# Binder mutations at the interface with a YchJ-like protein

The target was a YchJ-like middle NTF2-like domain-containing protein from Gammaproteobacteria.

Target sequence: MNNVFCPCGSDKPYTNCCEPFIKKTQKPDTAEQLMRSRFSAFCLKKYPYLVDTHHPSLHEANELNHLEKSNNKTHWVKLTIHQTAQGDKKDRHGQVKFSALFNDHDQFFVLHETSRFIQENGQWFYLDGNASIKNAEYQLKRNGPCWCGSGKKFKHCHLS

Starting minibinder sequence: GEAERLIRLIREQVERVREKLRGWPEDDREEFERAMREFERAMEEKRRRPNEEIVEILRQILEQLEFFVDSEGVPLYLFLMAIRNQTRRLERQ

Backbone model:
């Protein structure tokens, strides 16, 4: 299915949004595009992309292995971009303020972050951010789509 | 002052997190301790001359520690990522 909507919430098909970045056939032009592609990579478990787009000066030992162990059980549900500061194609720095809803152990949480980005030699990298995690309330209708992205109705998937 | 009060409260919550992690895999506990050592080093360097940004960073760290203690199911790696990000903010001050 080549018309599956991108996990990043842009309302574009994945193949016309984040896939070219994750497959490295194109580079993100903006910090926001990088942020959206990193969220999609978390959703799709493309961990090498997350390491490759994290600035090398901030890499941690065994970063790839840690991502695989921890994120594999996290179900990212929704990205909301609230604000950007700089981060256009010609800028050296950028910031993206966002919220990312996720489920882990059948509980919903939201990650709030204002992330910092830097462009070096035409390539955007994620640096770090001011991040916090809080409980989230997420109400689903029984006959609406399940939060997990399976395509099943909530009542036939994760409603218990 | 306020920074010293926050540091005391933070250390109390770190102990509560440490207790919560009893029985968790050794790798997880080691990652927590490494993140805390990095944070302690940055905090000790900056506590001598705190400004409003340092106080706010400490306040946010305390809130995240309290949240992790009081909540079930928070992924450890996301919690530690949030803490490390705050440590980097301290280092930039």
């Amino acid at each position: 299915m080549n018309n599956v909507f991108c996990p990043c919430g842009s309302d574009k098909p994945y193949t016309n949004c984040c896939e070219p970045f994750i497959k490295k056939t194109q580079k993100p032009d903006t910090a926001e595009q990088l942020m959206r592609s990193r969220f999609s990579a978390f959703c799709l478990k493309k961990y090498p992309y997350l390491v490759d787009t994290h600035h090398p000066s901030l890499h941690e030992a065994n970063e790839l292995n840690h991502l695989e162990k921890s994120n594999n059980k996290t179900h990212w549900v929704k990205l909301t971009i609230h604000q950007t500061a700089q981060g256009d194609k010609k800028d050296r720095h950028g910031q993206v303020k966002f919220s990312a809803l996720f489920n882990d152990h059948d509980q919903f949480f939201v990650l709030h972050e204002t992330s910092r980005f830097i462009q070096e030699n035409g390539q955007w990298f994620y640096l770090d951010g001011n991040a916090s995690i809080k409980n989230a309330e997420y109400q689903l209708k029984r006959n609406g789509p399940c939060w997990c992205g399976s395509g099943k109705k909530f009542k036939h998937c994760h409603l218990s | 002052g306020e920074a010293e009060r926050l540091i005391r409260l933070i250390r109390e919550q770190v102990e509560r997190v440490r207790e919560k992690l009893r029985g968790w895999p050794e790798d997880d506990r080691e990652e927590f301790e490494r993140a805390m050592r990095e944070f302690e080093r940055a905090m000790e360097e900056k506590r001598r001359r705190p400004n409003e940004e340092i106080v706010e960073i400490l306040r946010q760290i305390l809130e995240q520690l309290e949240f992790f203690v009081d909540s079930e199911g928070v992924p450890l790696y996301l919690f530690l990522m949030a803490i490390r990000n705050q440590t980097r903010r301290l280092e930039r001050q």

All structures and binding outcomes described here were predicted by computation rather than measured.

## Arginines of binder helix 4

Under R89N, predicted binding to the target was worse than in the starting design. Binder Arg89, in helix 4, had lain against target Asn130 and formed a hydrogen bond with it, whereas Asn89 only grazed that residue. Asparagine can also form hydrogen bonds, but it was probably too short to do so from this position. Arg89 was retained.

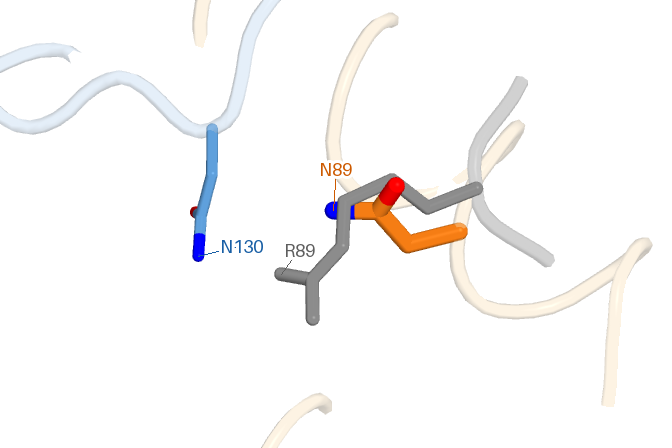
R89N beside target Asn130, with the old side chain in gray, the new one in orange and the target residue in blue. The close-ups each come from a single predicted structure, whose polar contacts are dashed; the text counts only contacts that most of the models share.

The R84K variant showed essentially unchanged predicted binding. Binder Arg84, also in helix 4, had rested against target Glu60 and formed a salt bridge with it. Lysine gave up the packing but preserved the bridge, which suggested that the positive charge mattered more than the shape of the group carrying it. The starting sequence remained the best design so far.

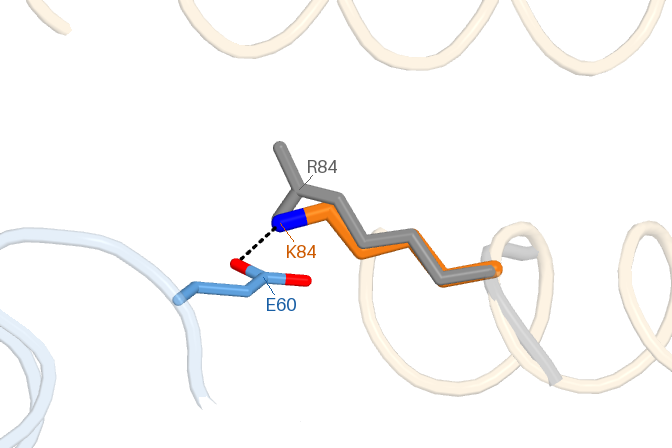
R84K shown with target Glu60.

## Target-facing positions on helices 2, 3 and 4

According to the structural model, E31A increased binding to the target. Binder Glu31, in helix 2, had been in close contact with target His66 and hydrogen-bonded to it, while Ala31 made no consistent contact with the target. The contacts alone therefore did not explain the gain. Alanine favors helical structure and avoids the cost of stripping water from a charged group, and either effect may have outweighed the lost bond. E31A was carried forward.

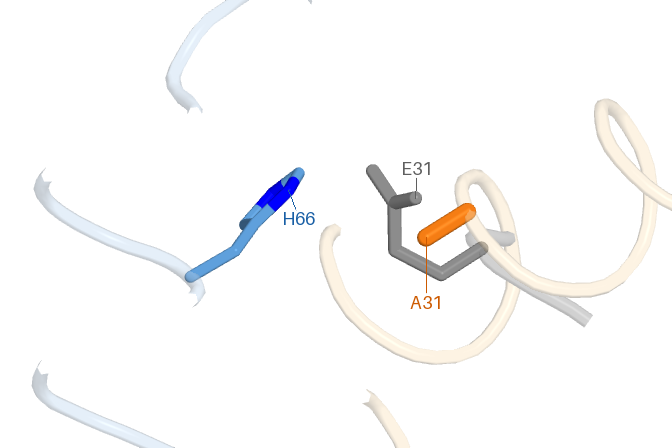
E31A shown with target His66.

Once Q64Y was introduced, the design became a weaker predicted binder than the best design so far. Binder Gln64, in helix 3, had sat against target Ser132 and hydrogen-bonded to the backbone of Ile133, both in a target strand. Tyrosine instead contacted target Ala131 and bonded to its backbone. Elsewhere, the changes included a new salt bridge from binder Glu63 to target Lys134 and a lost hydrogen bond from binder Asn85 to target Tyr126. The bond to Ala131 apparently could not replace the original attachment to the strand, and Gln64 was kept.

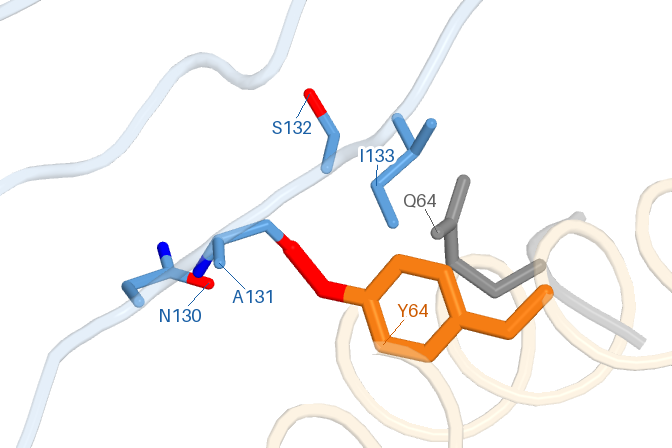
Q64Y alongside target Asn130, Ala131, Ser132 and Ile133.

With M81V, the complex was predicted to form less readily. Binder Met81, in helix 4, had made only marginal contact with target Glu113, and valine had no lasting contact with the target. A salt bridge between binder Asp28 and target Lys69 also disappeared. Valine is shorter than methionine and branches next to the backbone, which suits helices poorly, so it may have altered how the binder was seated. The mutation was dropped.

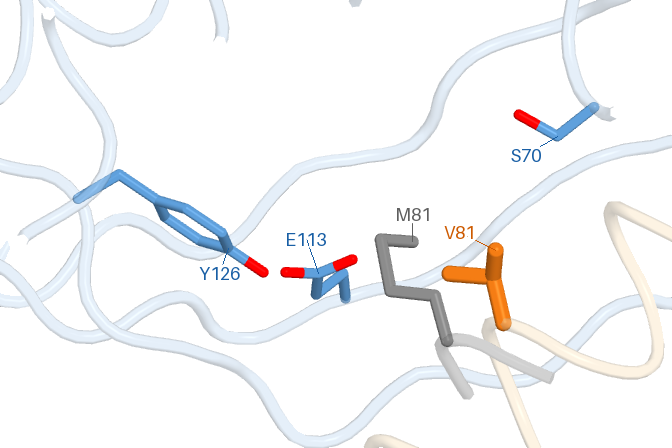
M81V with target Ser70, Glu113 and Tyr126.

Per the model, Q64A lowered affinity for the target. Cutting binder Gln64 back to alanine removed its contact with target Ser132 and its hydrogen bond to the Ile133 backbone. Binder Glu63 again gained a salt bridge to target Lys134, and binder Tyr77 gained contacts with target Phe42 and Ser70, but these did not compensate. Both a larger and a smaller side chain had now fared worse, suggesting that glutamine had the length and polarity needed to reach the Ile133 backbone. The best design so far still carried E31A alone.

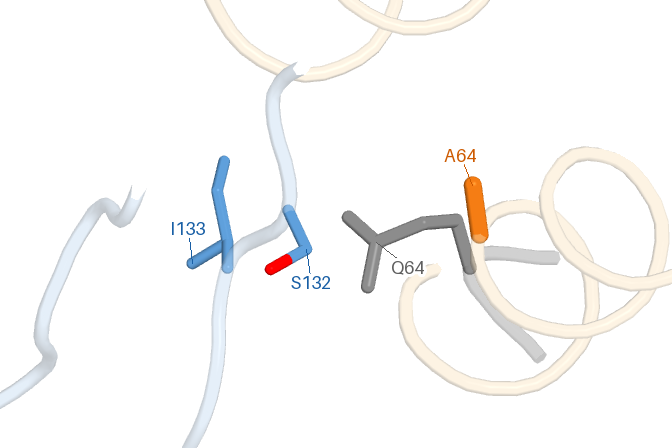
Q64A beside target Ser132 and Ile133.

Under R34M, computed binding was about the same. Binder Arg34, in helix 2, had only brushed target His66, and methionine found no steady partner on the target. Exchanging a charged side chain for a nonpolar one probably mattered little because the position was scarcely engaged in this design. The mutation was not adopted.

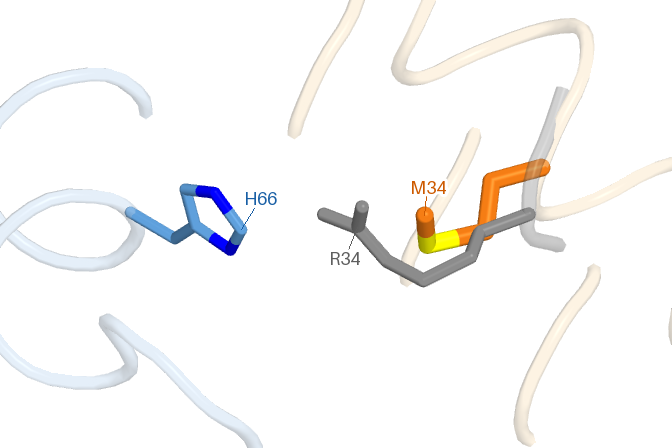
R34M shown with target His66.

## The loop between helices 3 and 4

The P75Y variant showed greatly reduced predicted binding. Binder Pro75 had nestled against target Phe102 and Asp104. Tyrosine lay against target Ile133 instead, and the binder shifted its position on the target. Proline is compact and restricts the backbone, so it may have both shaped the loop and fitted a space too tight for a large aromatic ring. This design could not separate the two effects. Pro75 was retained.

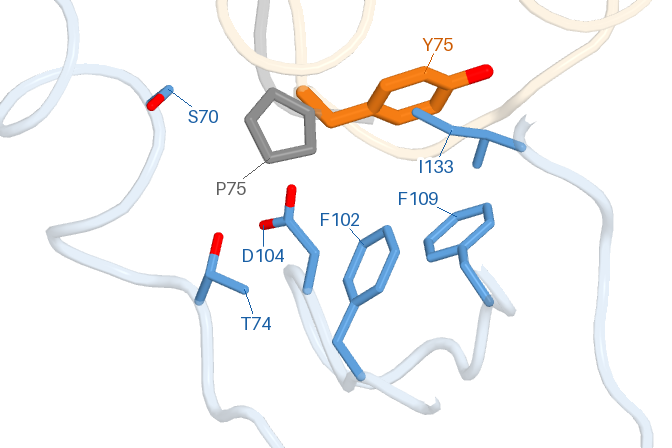
P75Y among target Ser70, Thr74, Phe102, Asp104, Phe109 and Ile133.

According to the structural model, E72R decreased binding to the target. Binder Glu72, in the same loop, had made light contact with target Gln107 and Phe109. Arginine held no consistent contact, and binder Tyr77 lost its packing against target His66. No salt bridge was broken at position 72, so the contacts explained the result only in part, although the longer, oppositely charged side chain may have disturbed the loop and the start of helix 4. Glu72 was kept.

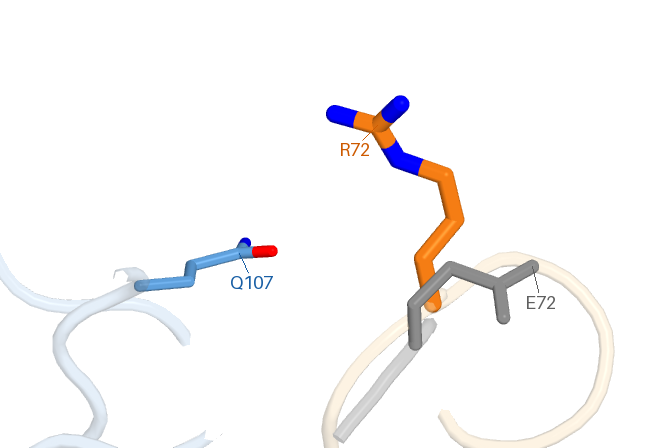
E72R shown with target Gln107.

## The face formed by helices 3 and 4

Once R88W was introduced, the design was predicted to be a far weaker binder. Binder Arg88, in helix 4, had hydrogen-bonded to the backbone of target Leu58 while lying against both Leu58 and Asp128. With tryptophan, the model could not place the binder reliably, so no new contacts could be assigned. A rigid, bulky ring was probably a poor substitute for a flexible, positive side chain beside an acidic residue. Arg88 stayed in place.

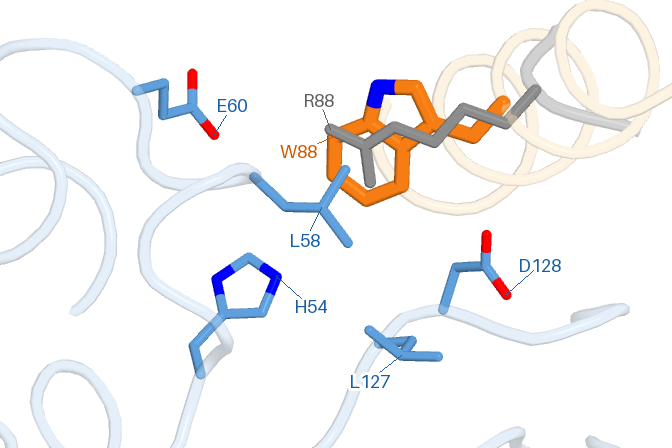
R88W with target His54, Leu58, Glu60, Leu127 and Asp128.

With Q86V, the complex was expected to form much less readily. Binder Gln86, in helix 4, had formed hydrogen bonds to target Asn130 and the backbone of Ala131. Valine, whose side chain cannot form hydrogen bonds, only skimmed Ala131. Binder Gln60 picked up a bond to the Ala131 backbone, but this did not rescue the design. The size of the loss suggested that Gln86 was an important polar anchor, and it was retained.

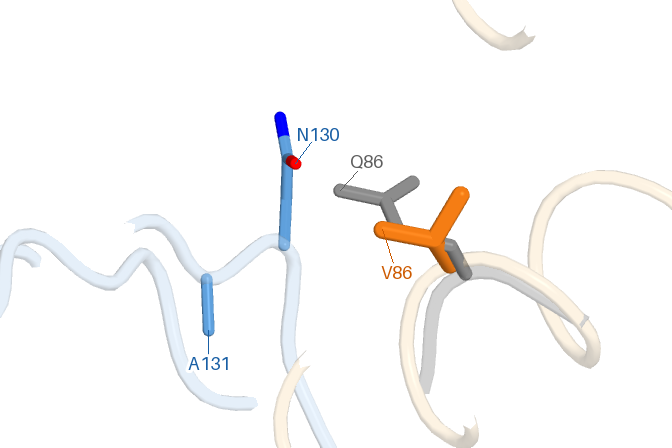
Q86V beside target Asn130 and Ala131.

Per the model, Q60I boosted affinity for the target. In the best design so far, binder Gln60 in helix 3 had made only glancing contact with target Asn130. Isoleucine made similarly light contact over a wider stretch, covering target Asn130, Ala131 and Ser132. A nonpolar side chain may have covered this surface at lower cost than an underused amide, though such faint contacts did not establish the cause. Q60I was carried forward with E31A.

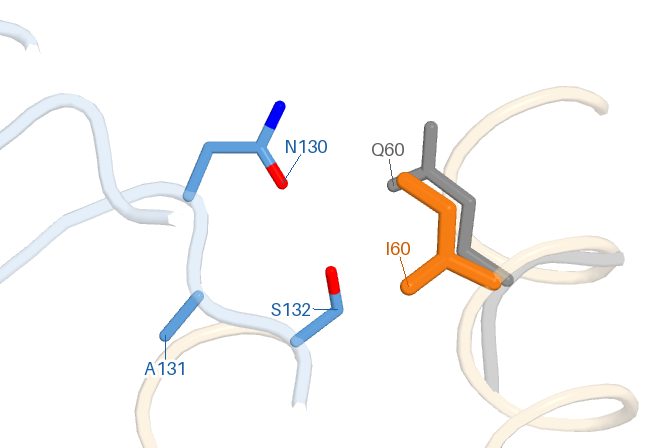
Q60I alongside target Asn130, Ala131 and Ser132.

Under F67L, predicted binding was better. Binder Phe67, in helix 3, had pressed against target Phe109, Ile133, Lys134 and Asn135, and leucine kept all of these except Asn135. Salt bridges appeared from binder Arg34 to target Glu60 and from binder Glu63 to target Lys134, and binder Ser71 came to rest against target Phe109. Binder Glu72, Pro75 and Tyr77 lost contacts with target Gln107, Asp104 and Ser70, respectively. The smaller hydrophobic side chain probably still covered the nonpolar patch while letting the surrounding interface settle more favorably. F67L joined E31A and Q60I in the best design so far.

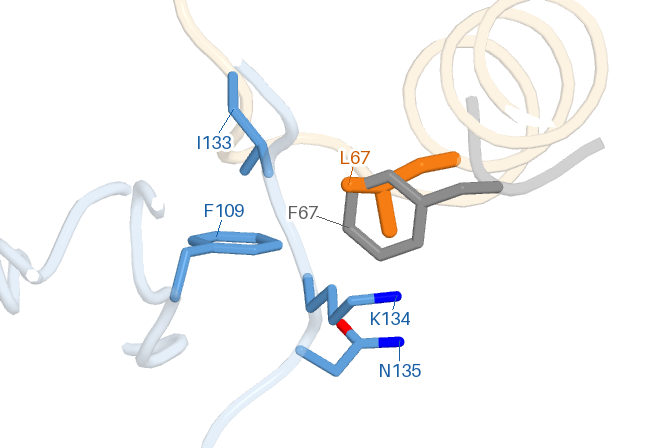
F67L among target Phe109, Ile133, Lys134 and Asn135.

The A82S variant showed about the same predicted binding as the best design so far. Binder Ala82, in helix 4, had lightly touched target Ala131, and serine did likewise. The added hydroxyl group formed no hydrogen bond to the target and appeared small enough to be tolerated. Ala82 was kept.

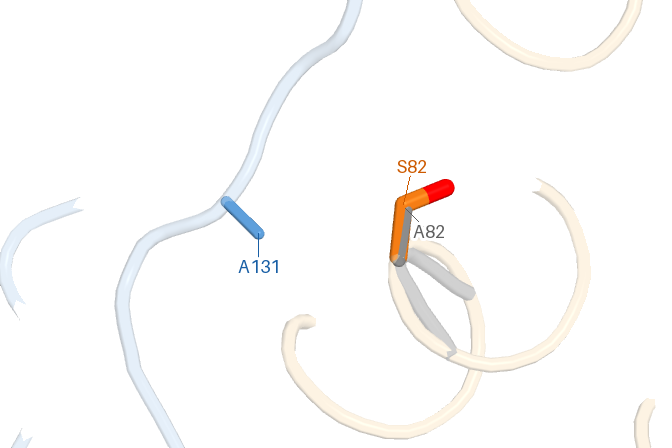
A82S shown with target Ala131.

According to the structural model, Q86Y decreased binding to the target. Binder Gln86 had bonded to target Asn130 and the Ala131 backbone, whereas tyrosine lay against both residues and bonded to the backbone of each. Binder Leu78 gained contact with target Ile133 while binder Gln64 lost its packing there. Binder Asn85 exchanged its hydrogen bond to target Tyr126 for one to the Gly129 backbone, and binder Arg92 lost its salt bridge to target Asp128. Tyrosine may have cost less than valine because it preserved hydrogen bonding, but its bulk seemed to unsettle its neighbors. Gln86 was again retained.

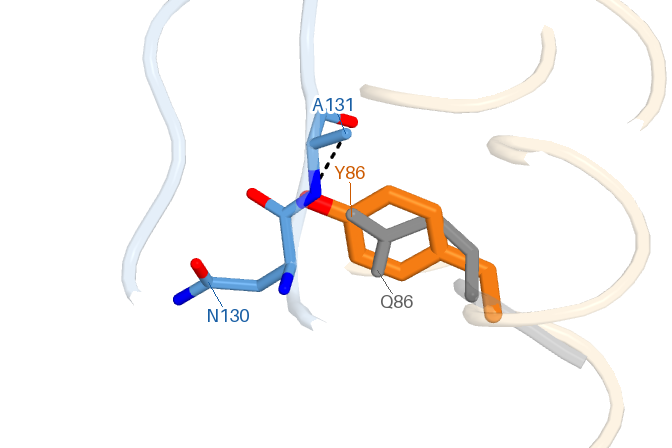
Q86Y beside target Asn130 and Ala131.

Once R92H was introduced, the design was predicted to be neither an appreciably tighter nor a weaker binder. Binder Arg92, at the end of helix 4, had formed a salt bridge with target Asp128 but also lay near the like charge of target Arg116. Histidine engaged neither, while binder Ala82 settled more closely against target Ala131. The loss of an attraction and the relief of a repulsion may have roughly canceled. The mutation was not carried forward.

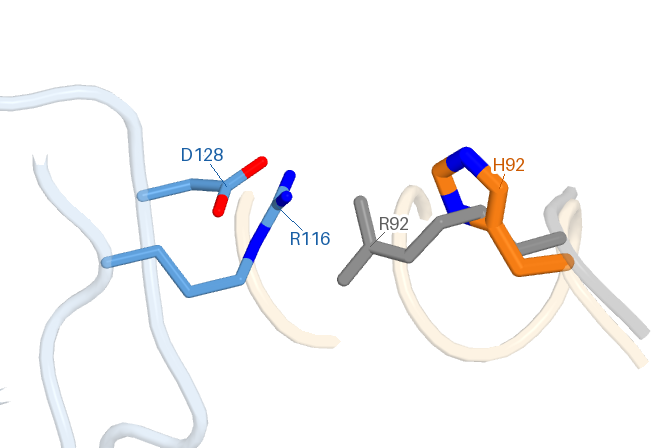
R92H with target Arg116 and Asp128.

## The interface as a whole

The best design overall combined E31A, Q60I and F67L, and its predicted binding was far better than that of the starting design.

Final sequence: GEAERLIRLIREQVERVREKLRGWPEDDREAFERAMREFERAMEEKRRRPNEEIVEILRIILEQLELFVDSEGVPLYLFLMAIRNQTRRLERQ

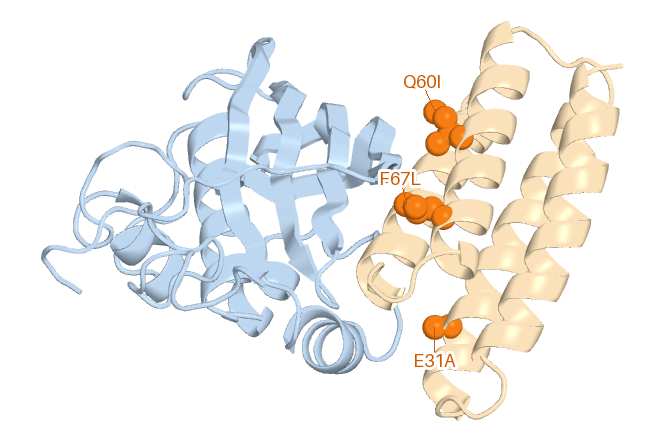
The final complex, with the target in pale blue, the binder in pale orange and the side chains changed by E31A, Q60I and F67L as orange spheres.

The predictions favored a binder that met the target segment from Asp128 to Ile133 with long polar side chains. Glutamine was preferred at binder position 86, facing target Asn130 and Ala131, and at position 64, facing the Ile133 backbone. Arginine was preferred at binder position 89, beside target Asn130, and at position 88, which ended in a salt bridge with target Asp128. Either arginine or lysine served at position 84, opposite target Glu60.

At the nonpolar contacts, the predictions favored fit over bulk, with binder Leu67 against target Phe109 and Ile133 and binder Pro75 against target Phe102. Binder Val74, Tyr77, Leu78 and Asn85 also lined the interface but were not varied. Among binder positions with little or no final contact, alanine was favored at 31 and isoleucine at 60. The substitutions tried at 34, 82 and 92 made little difference.

The changes to avoid, by these predictions, were above all a large aromatic ring at binder position 75 or 88 and valine at 86. Shortening Gln64, Met81 or Arg89, placing tyrosine at 64 or 86, and reversing the charge of Glu72 were also disfavored.